# Fitting a nanobody to a Lactobacillus effector binding domain

The surface our binder covers combines helices bearing leucine, phenylalanine and proline, a pair of phenylalanines on strands, and loops with polar and acidic groups. It belongs to an integron-associated effector binding protein domain-containing protein from Lactobacillus.

Target sequence: MEKEIAELTFIGKAYPDSLMDANASFAGSNQELENDQVFQDFLAEQGLTDQRASLIVFGPEDFMYWYGVVTDQDVDQPSGLLKFRLPSARVFEAEEQTNAAYFDLPLNFELPKFLDEAGDLGAKFQAGLADSPNPYILRQLDLGSKKLTKSLYL

The binder is a 120-residue nanobody, with binding loops called CDR1, CDR2 and CDR3.

Starting sequence: QVQLQESGGGLVQAGGSLRLSCAASGSIFSNALMDWDRQAPGKQRELVATISSGGFIKYADSVKGRFTISRDNAKNTVYLQMNSLKPEDTAVYYCNATPLDRRLLPTNYWGQGTQVTVSS

Here is the predicted structure of the unmutated complex.
């Protein structure tokens, strides 16, 4: 489903694609942040303990993987974490029921399935990555409701 | 350039077993996600099983407990052991390789397919 979304603020850690494991996953990186007390304290302070997110930022020949949380408020990151501001944009959005293990799935398993679900929009995203102003895929999970929202920025 | 060759299909009675093989060429196999997909007449192609080079495995619900995917990286070969076969498993089975692309572009390589027919 296509929709307009407002600016979002992603708070977490960023990992270069060279840190993918043999499964093409960031399971170790995700666990590192889950064990990070600064992150856990930030979540508690912001009332975001049931929220998790990952963000993939595509460059011309590589990508950065972010793990953390996203919020509609423009908050500053605590020392030791990073901040990425996502623009207001049109997105293709898909929802499903899952749990936090979703973030540990191989990217070359999960992302092609999502792009296929997006049909022509997924194909256009892939073809335009070299010059895209919005080269982002965002995944948001509410741990309580198990609602996963996947956003392909257009 | 990756080339994929399936083998091991055939006719088998319900309850029987078959082992499919997919031999891949090229260096991409060592890093590729390897899938078995199937397509029955008049139906869309569906994922049956997937295996990564690091040991991630996933099965379709309809085959869990009956099918086993494995890979031999030294032989550049992926296998599908199919046990307790049912008539609804009748399909053309395809091997698919999805290499790790750092930009995650969809470069899938498909084999020719091998027919599996399960009679009642």
């Amino acid at each position: 489903m296509e929709k307009e979304i407002a600016e979002l603020t992603f708070i977490g850690k960023a990992y270069p694609d060279s840190l993918m494991d043999a499964n093409a996953s960031f399971a170790g990186s995700n666990q590192e942040l889950e064990n990070d007390q600064v992150f856990q304290d930030f979540l508690a302070e912001q009332g975001l303990t049931d929220q998790r997110a990952s963000l993939i930022v595509f460059g011309p020949e590589d990508f950065m993987y972010w793990y953390g949380v996203v919020t509609d408020q423009d908050v500053d990151q605590p020392s030791g974490l990073l901040k990425f501001r996502l623009p207001s944009a049109r997105v293709f959005e898909a929802e499903e029921q899952t749990n936090a293990a979703y973030f540990d799935l191989p990217l070359n398993f999960e992302l092609p399935k999502f792009l296929d679900e997006a049909g022509d929009l997924g194909a256009k995203f892939q073809a335009g990555l070299a010059d895209s102003p919005n080269p982002y895929i965002l995944r948001q999970l509410d741990l309580g409701s198990k609602k996963l929202t996947k956003s392909l920025y257009l | 350039q990756v080339q994929l060759q399936e083998s091991g299909g055939g006719l088998v009675q319900a309850g029987g077993s078959l082992r499919l093989s997919c031999a891949a060429s090229g260096s991409i196999f060592s890093n590729a996600l390897m899938d078995w997909d199937r397509q029955a007449p008049g139906k869309q192609r569906e994922l049956v099983a997937t295996i990564s080079s690091g040991g991630f495995i996933k099965y379709a619900d309809s085959v869990k407990g009956r099918f086993t995917i494995s890979r031999d990286n030294a032989k550049n070969t992926v296998y599908l052991q199919m046990n307790s076969l049912k008539p609804e498993d009748t399909a053309v089975y395809y091997c698919n390789a999805t290499p790790l692309d750092r930009r995650l572009l969809p470069t899938n390589y498909w084999g020719q397919g091998t027919q599996v027919t399960v009679s009642s």

Numbering is sequential along each chain and follows no antibody scheme. All structures and outcomes here are computed, so experiments might tell a different story. Each trial mutates the baseline, the best design so far, and is judged against it.

## Trial 1: L33N and L100Q

Can L33N with L100Q be regarded as beneficial for engaging the target?

Result: No, the pair is predicted to be detrimental. Leucines in CDR1 and CDR3 become polar amides. Neither the starting design nor the variant can be placed reliably on the target, so contacts cannot explain the decline.

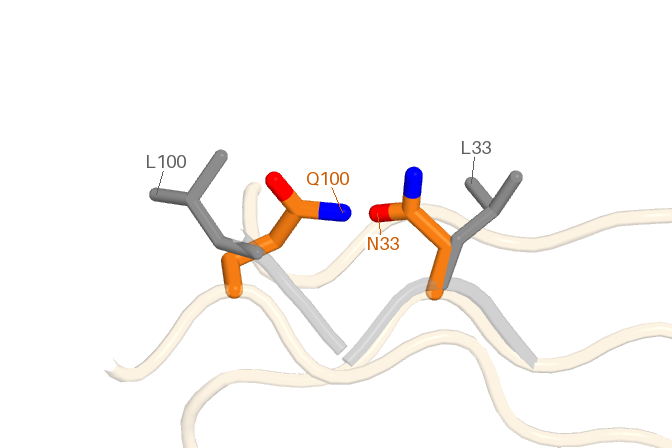
L33N and L100Q, with the old binder laid onto the new pose, show old side chains in gray and new in orange, with no target residue (blue elsewhere) near enough to draw. Only one of the repeated predictions is pictured each time, with dashes for its possible hydrogen bonds; some don't hold up in repeat predictions, and the text doesn't count them.

## Trial 2: K58L

Does K58L undermine the baseline?

Result: No, predicted binding keeps pace. Exchanging a positive charge in CDR2 for a hydrophobic side chain leaves the binder's placement uncertain, and the baseline retains its lysine.

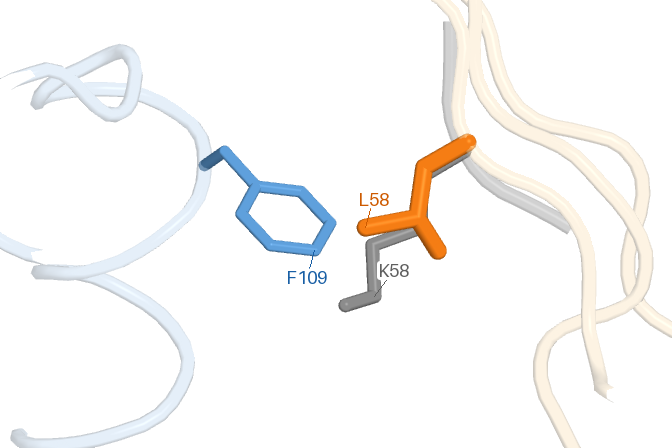
K58L is shown beside target Phe109.

## Trial 3: P106E

If P106E were adopted, would it be worth keeping?

Result: Not especially; modelled binding barely changes. A rigid CDR3 proline becomes a flexible, acidic glutamate, but no dependable pose emerges, and the mutation is set aside.

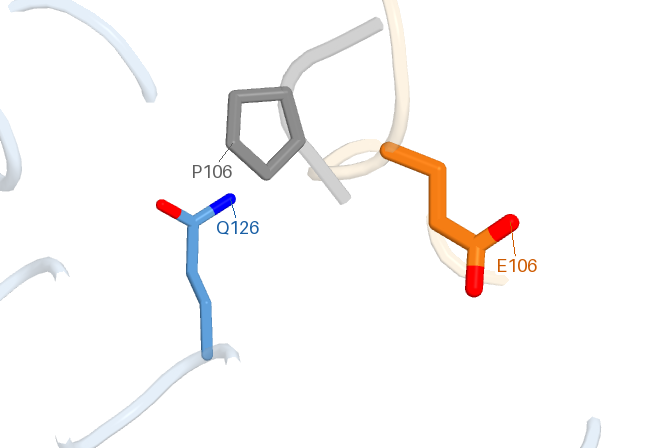
P106E is shown beside target Gln126.

## Trial 4: G54A, L100T, R102I and L105P

Can G54A, L100T, R102I and L105P together be considered beneficial?

Result: No, they are computed to be detrimental. CDR2 gains a methyl group, while CDR3 loses two leucines and a positive charge. With both poses unresolved, the cause is unclear, and the starting design remains the baseline.

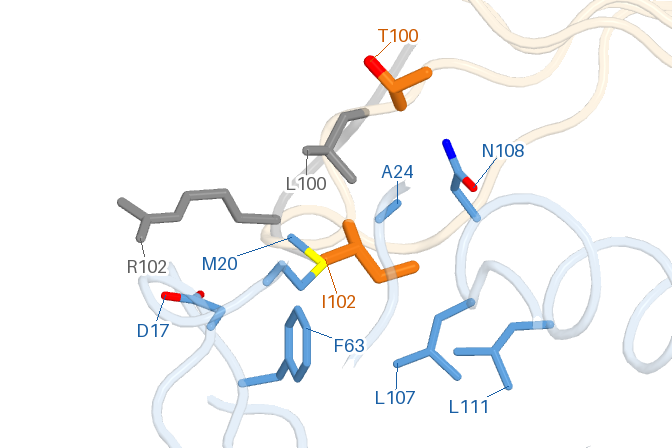
R102I and L100T appear among target residues including Asp17, Met20, Phe63 and Leu107.

## Trial 5: N108R

Does N108R set the baseline back?

Result: No, it improves predicted binding and becomes the new baseline. The design with asparagine had no trustworthy placement. Now a defined pose appears, in which CDR3 Arg108 forms a salt bridge with target Asp116. Arginine is longer than asparagine and positively charged, so it plausibly anchors the loop by reaching that carboxylate.

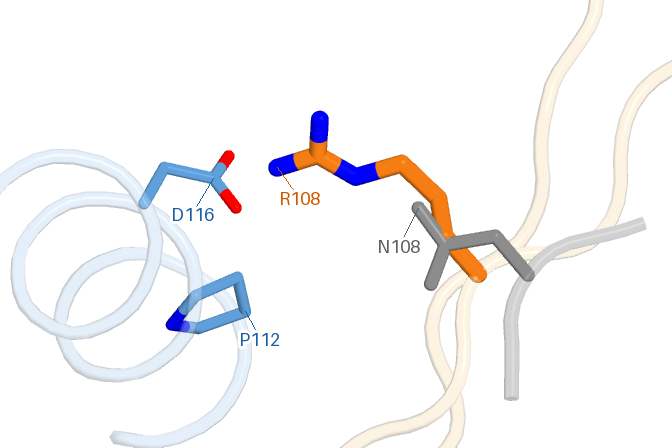
N108R is shown with target Pro112 and Asp116.

## Trial 6: G54Y

Would G54Y be worth keeping for binding purposes?

Result: No, predicted binding declines sharply. The backbone of CDR2 Gly54 hydrogen bonds to the backbone of target Ala22 and to target Asn23. With tyrosine, the pose becomes uncertain. Glycine allows close approach and unusual backbone angles, either of which a bulky ring may prevent.

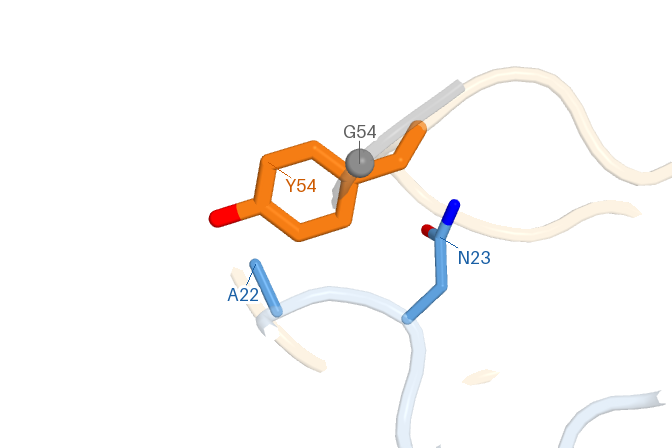
G54Y is shown with target Ala22 and Asn23.

## Trial 7: L33H and L100N

Can L33H with L100N be regarded as beneficial?

Result: No, the pair is predicted to be highly detrimental. Binder Leu33 rests against target Asn108 and Phe109, and binder Leu100 against target Met20, Phe63 and Leu107. The variant has no settled pose. Polar replacements probably suit these largely hydrophobic surroundings poorly, though we cannot separate their effects.

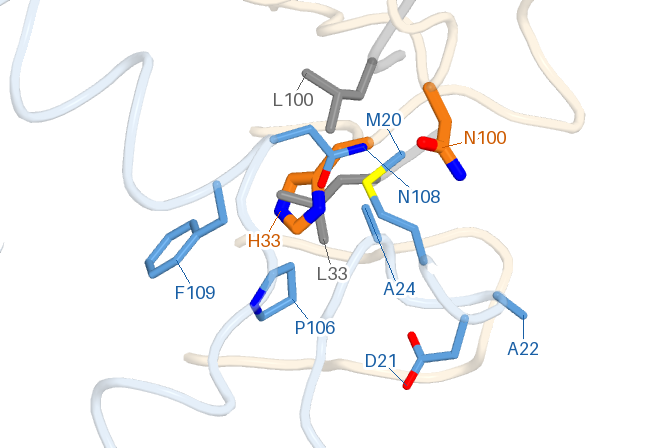
L33H and L100N appear among target residues including Met20, Asn108 and Phe109.

## Trial 8: S53T, G54E, L105R and P106A

Do S53T, G54E, L105R and P106A undermine what the baseline does well?

Result: Yes, they severely undermine modelled binding. In the baseline, CDR2 Ser53 and Gly54 hydrogen bond to the backbone of target Ala22. CDR3 Leu105 nestles among target Phe58, Leu115, Phe125, Gln126 and Leu129, while binder Pro106 meets target Leu111 and Pro112. The variant cannot be placed reliably. A charge in that greasy patch may be costly, but losing the glycine could be enough.

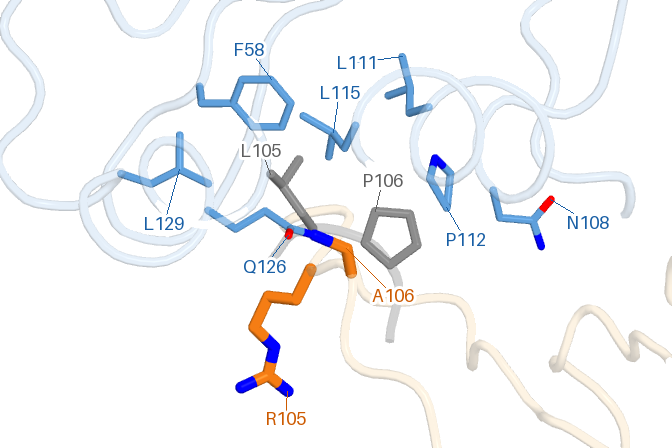
L105R and P106A appear among target residues including Phe58, Pro112, Leu115 and Leu129.

## Trial 9: G54Y, F56S, P99H and R102V

If G54Y, F56S, P99H and R102V were adopted, would they be worth keeping?

Result: No, expected binding falls steeply. Before mutation, CDR2 Phe56 lies against target Leu105, Pro106 and Phe109, and its backbone bonds to target Asn23. In CDR3, Pro99 grazes target Asn108 and Arg102 leans on target Asp17. Afterward, no clear pose remains. Since G54Y causes a large predicted loss alone, we learn little about its companions.

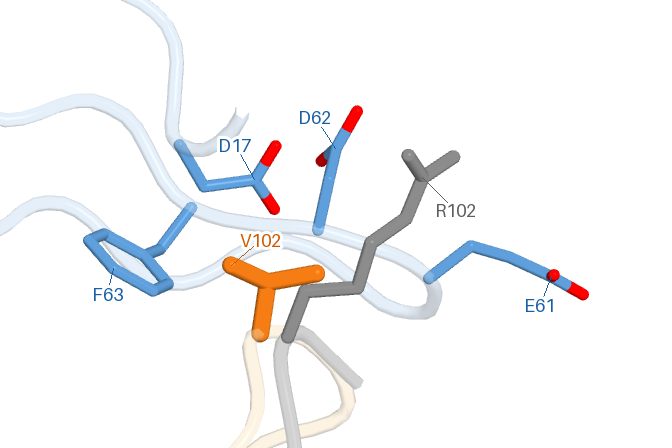
R102V, with the variant laid onto the earlier pose, appears with target Asp17, Glu61, Asp62 and Phe63.

## Trial 10: G54L

Can G54L be counted as beneficial for engaging the target?

Result: No, it is computed to be strongly detrimental. The pose that lets binder Gly54 bond to target Ala22 and Asn23 gives way to an uncertain one. Leucine has no ring, so the difficulty seems to extend beyond aromatic side chains.

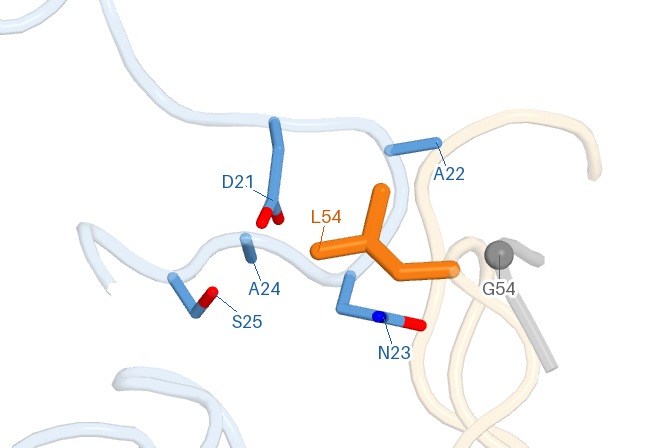
G54L, with the variant laid onto the earlier pose, appears beside target residues Asp21 through Ser25.

## Trial 11: G54H

Does G54H undermine the baseline's fit to the target?

Result: Yes, predicted binding suffers greatly. Again the pose is unresolved, and the backbone bonds to target Ala22 and Asn23 can no longer be assigned. Polar histidine fares like hydrophobic leucine, suggesting that size or backbone geometry matters more here than polarity.

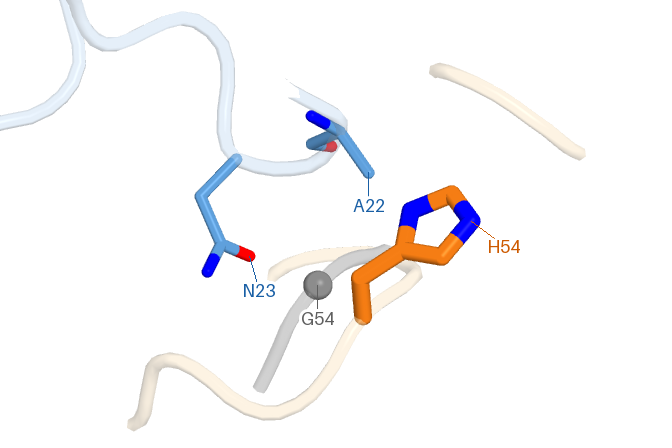
G54H is shown with target Ala22 and Asn23.

## Trial 12: S52G and P106L

Would S52G with P106L be worth keeping?

Result: Yes, modelled binding improves, and both join N108R in the baseline. CDR2 Ser52 touches and hydrogen bonds to target Asn23, whereas glycine makes no lasting contact. Binder Leu106 keeps proline's contacts with target Leu111 and Pro112 and adds target Leu115.

Elsewhere, binder Leu47 meets target Phe109 and binder Arg108 meets target Pro112, while binder Leu105 leaves target Gln126. Added packing may outweigh the lost hydrogen bond, or glycine may let CDR2 settle differently. Neither mutation is tested alone.

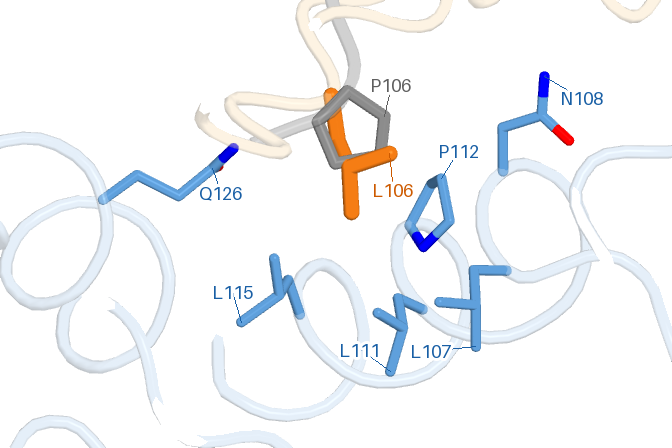
P106L appears among target residues including Leu111, Pro112 and Leu115.

## Trial 13: T50I and F56Q

Can T50I with F56Q be regarded as beneficial?

Result: No, the pair is predicted to be very detrimental. CDR2 Thr50 and Phe56 both press against target Phe109, and Phe56 also contacts target Asn23, Leu105 and Pro106. The variant lacks a credible pose. Glutamine probably cannot replace an aromatic ring on this patch, though the larger isoleucine might also crowd it.

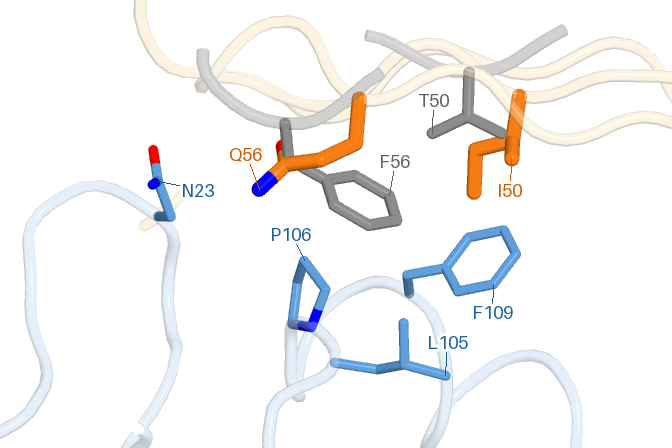
T50I and F56Q are shown with target Asn23, Leu105, Pro106 and Phe109.

## Trial 14: S53R and G54K

Do S53R and G54K undermine what the baseline does well?

Result: Yes, computed binding is far worse, although a pose survives. Binder Ser53's hydrogen bond to the backbone of target Ala22 disappears. Both new residues lie against Ala22 and bond through their backbones to target Asn23, as Gly54 did, but binder Gly55 and Phe56 lose their own backbone bonds to it. The long, charged side chains appear to shift the loop, so new contacts come at the expense of neighboring ones.

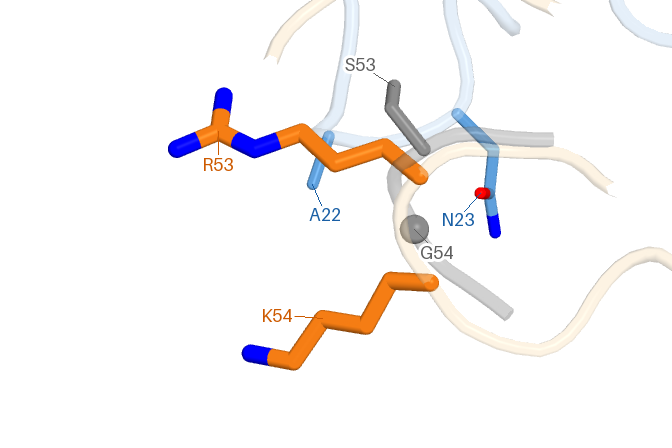
S53R and G54K are shown with target Ala22 and Asn23.

## Trial 15: N31K, P99V, L104G and L106P

If N31K, P99V, L104G and L106P were adopted, would they be worth keeping?

Result: Yes, predicted binding improves greatly, and all four enter the baseline. CDR1 Lys31 only brushes target Asn108, as asparagine did, and CDR3 Val99 loses proline's faint contact with that residue. Binder Gly104 skims target Phe58, Phe63 and Leu111, where leucine made no stable contact. Restored binder Pro106 keeps the contacts with target Leu111, Pro112 and Leu115.

These small differences do not explain so large a gain, but the neighbors offer a clue. Binder Leu100 trades target Ala24 for Leu107 and Asn108, and binder Leu105 gains target Phe58, although binder Arg108 loses its packing against target Pro112. Perhaps a reshaped CDR3 seats its leucines better, but no single mutation can take the credit.

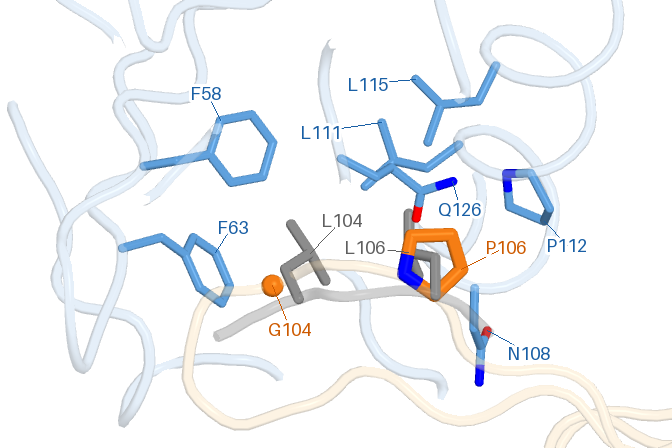
L104G and L106P appear among target residues including Phe58, Phe63, Leu111 and Leu115.

## Trial 16: G55V and F56S

Can G55V with F56S be considered beneficial?

Result: No, the pair is predicted to be severely detrimental, and the baseline stands. CDR2 Gly55 and Phe56 both bond through their backbones to target Asn23, and Phe56 covers target Leu105, Pro106 and Phe109. Neither replacement maintains contact, and binder Lys58 also parts from target Phe109. Valine may distort the turn while serine leaves the hydrophobic patch uncovered.

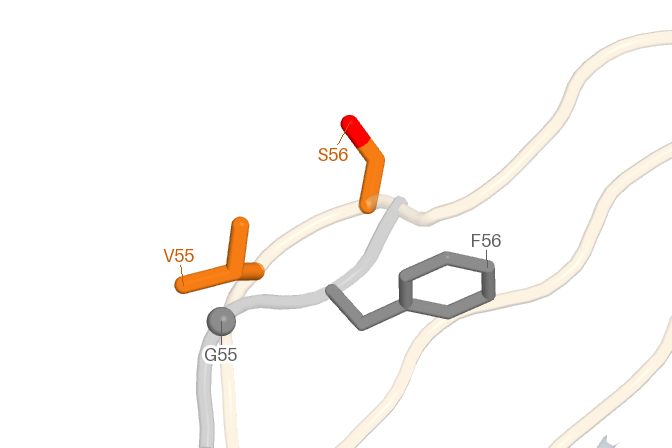
G55V and F56S are shown with the old binder laid onto the new pose and no target residue near enough to draw.

## What does this target want from a binder?

The best design comes from trial 15. It differs from the start by N31K, S52G, P99V, L104G and N108R, and is predicted to bind far better, with a confidently modelled interface.

Final sequence: QVQLQESGGGLVQAGGSLRLSCAASGSIFSKALMDWDRQAPGKQRELVATIGSGGFIKYADSVKGRFTISRDNAKNTVYLQMNSLKPEDTAVYYCNATVLDRRGLPTRYWGQGTQVTVSS

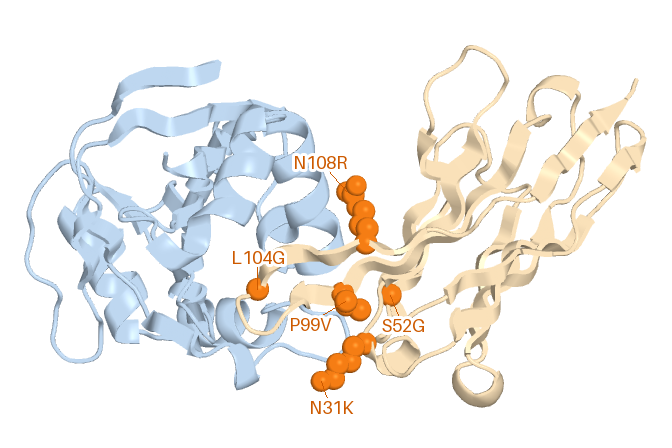
The final complex shows the target in pale blue and the binder in pale orange, with side chains that differ from the start as orange spheres.

The predictions favor arginine at binder position 108, paired with target Asp116 and hydrogen bonded to the backbone of target Pro112. This is the only gain traced to a single mutation.

In CDR2, they favor small residues, Ser53, Gly54 and Gly55, hydrogen bonding along target Ala22 and Asn23. Beside them, the binder's aromatic Phe56 joins its Leu33, Thr50 and Lys58 around target Phe109.

In CDR3, they favor hydrophobic side chains: Leu100 against target Met20 and Leu107, Leu105 against target Phe58 and Leu129, and Pro106 against target Leu111, Pro112 and Leu115, where leucine also fits. Binder Thr98 bonds to target Asn108, and binder Arg102 and Arg103 rest against target Glu61.

Above all, the predictions argue against replacing binder Gly54, since every variant that does so fares worse. They also disfavor polar or charged replacements at binder positions 33, 56, 100 and 105, although that evidence comes only from combined mutations.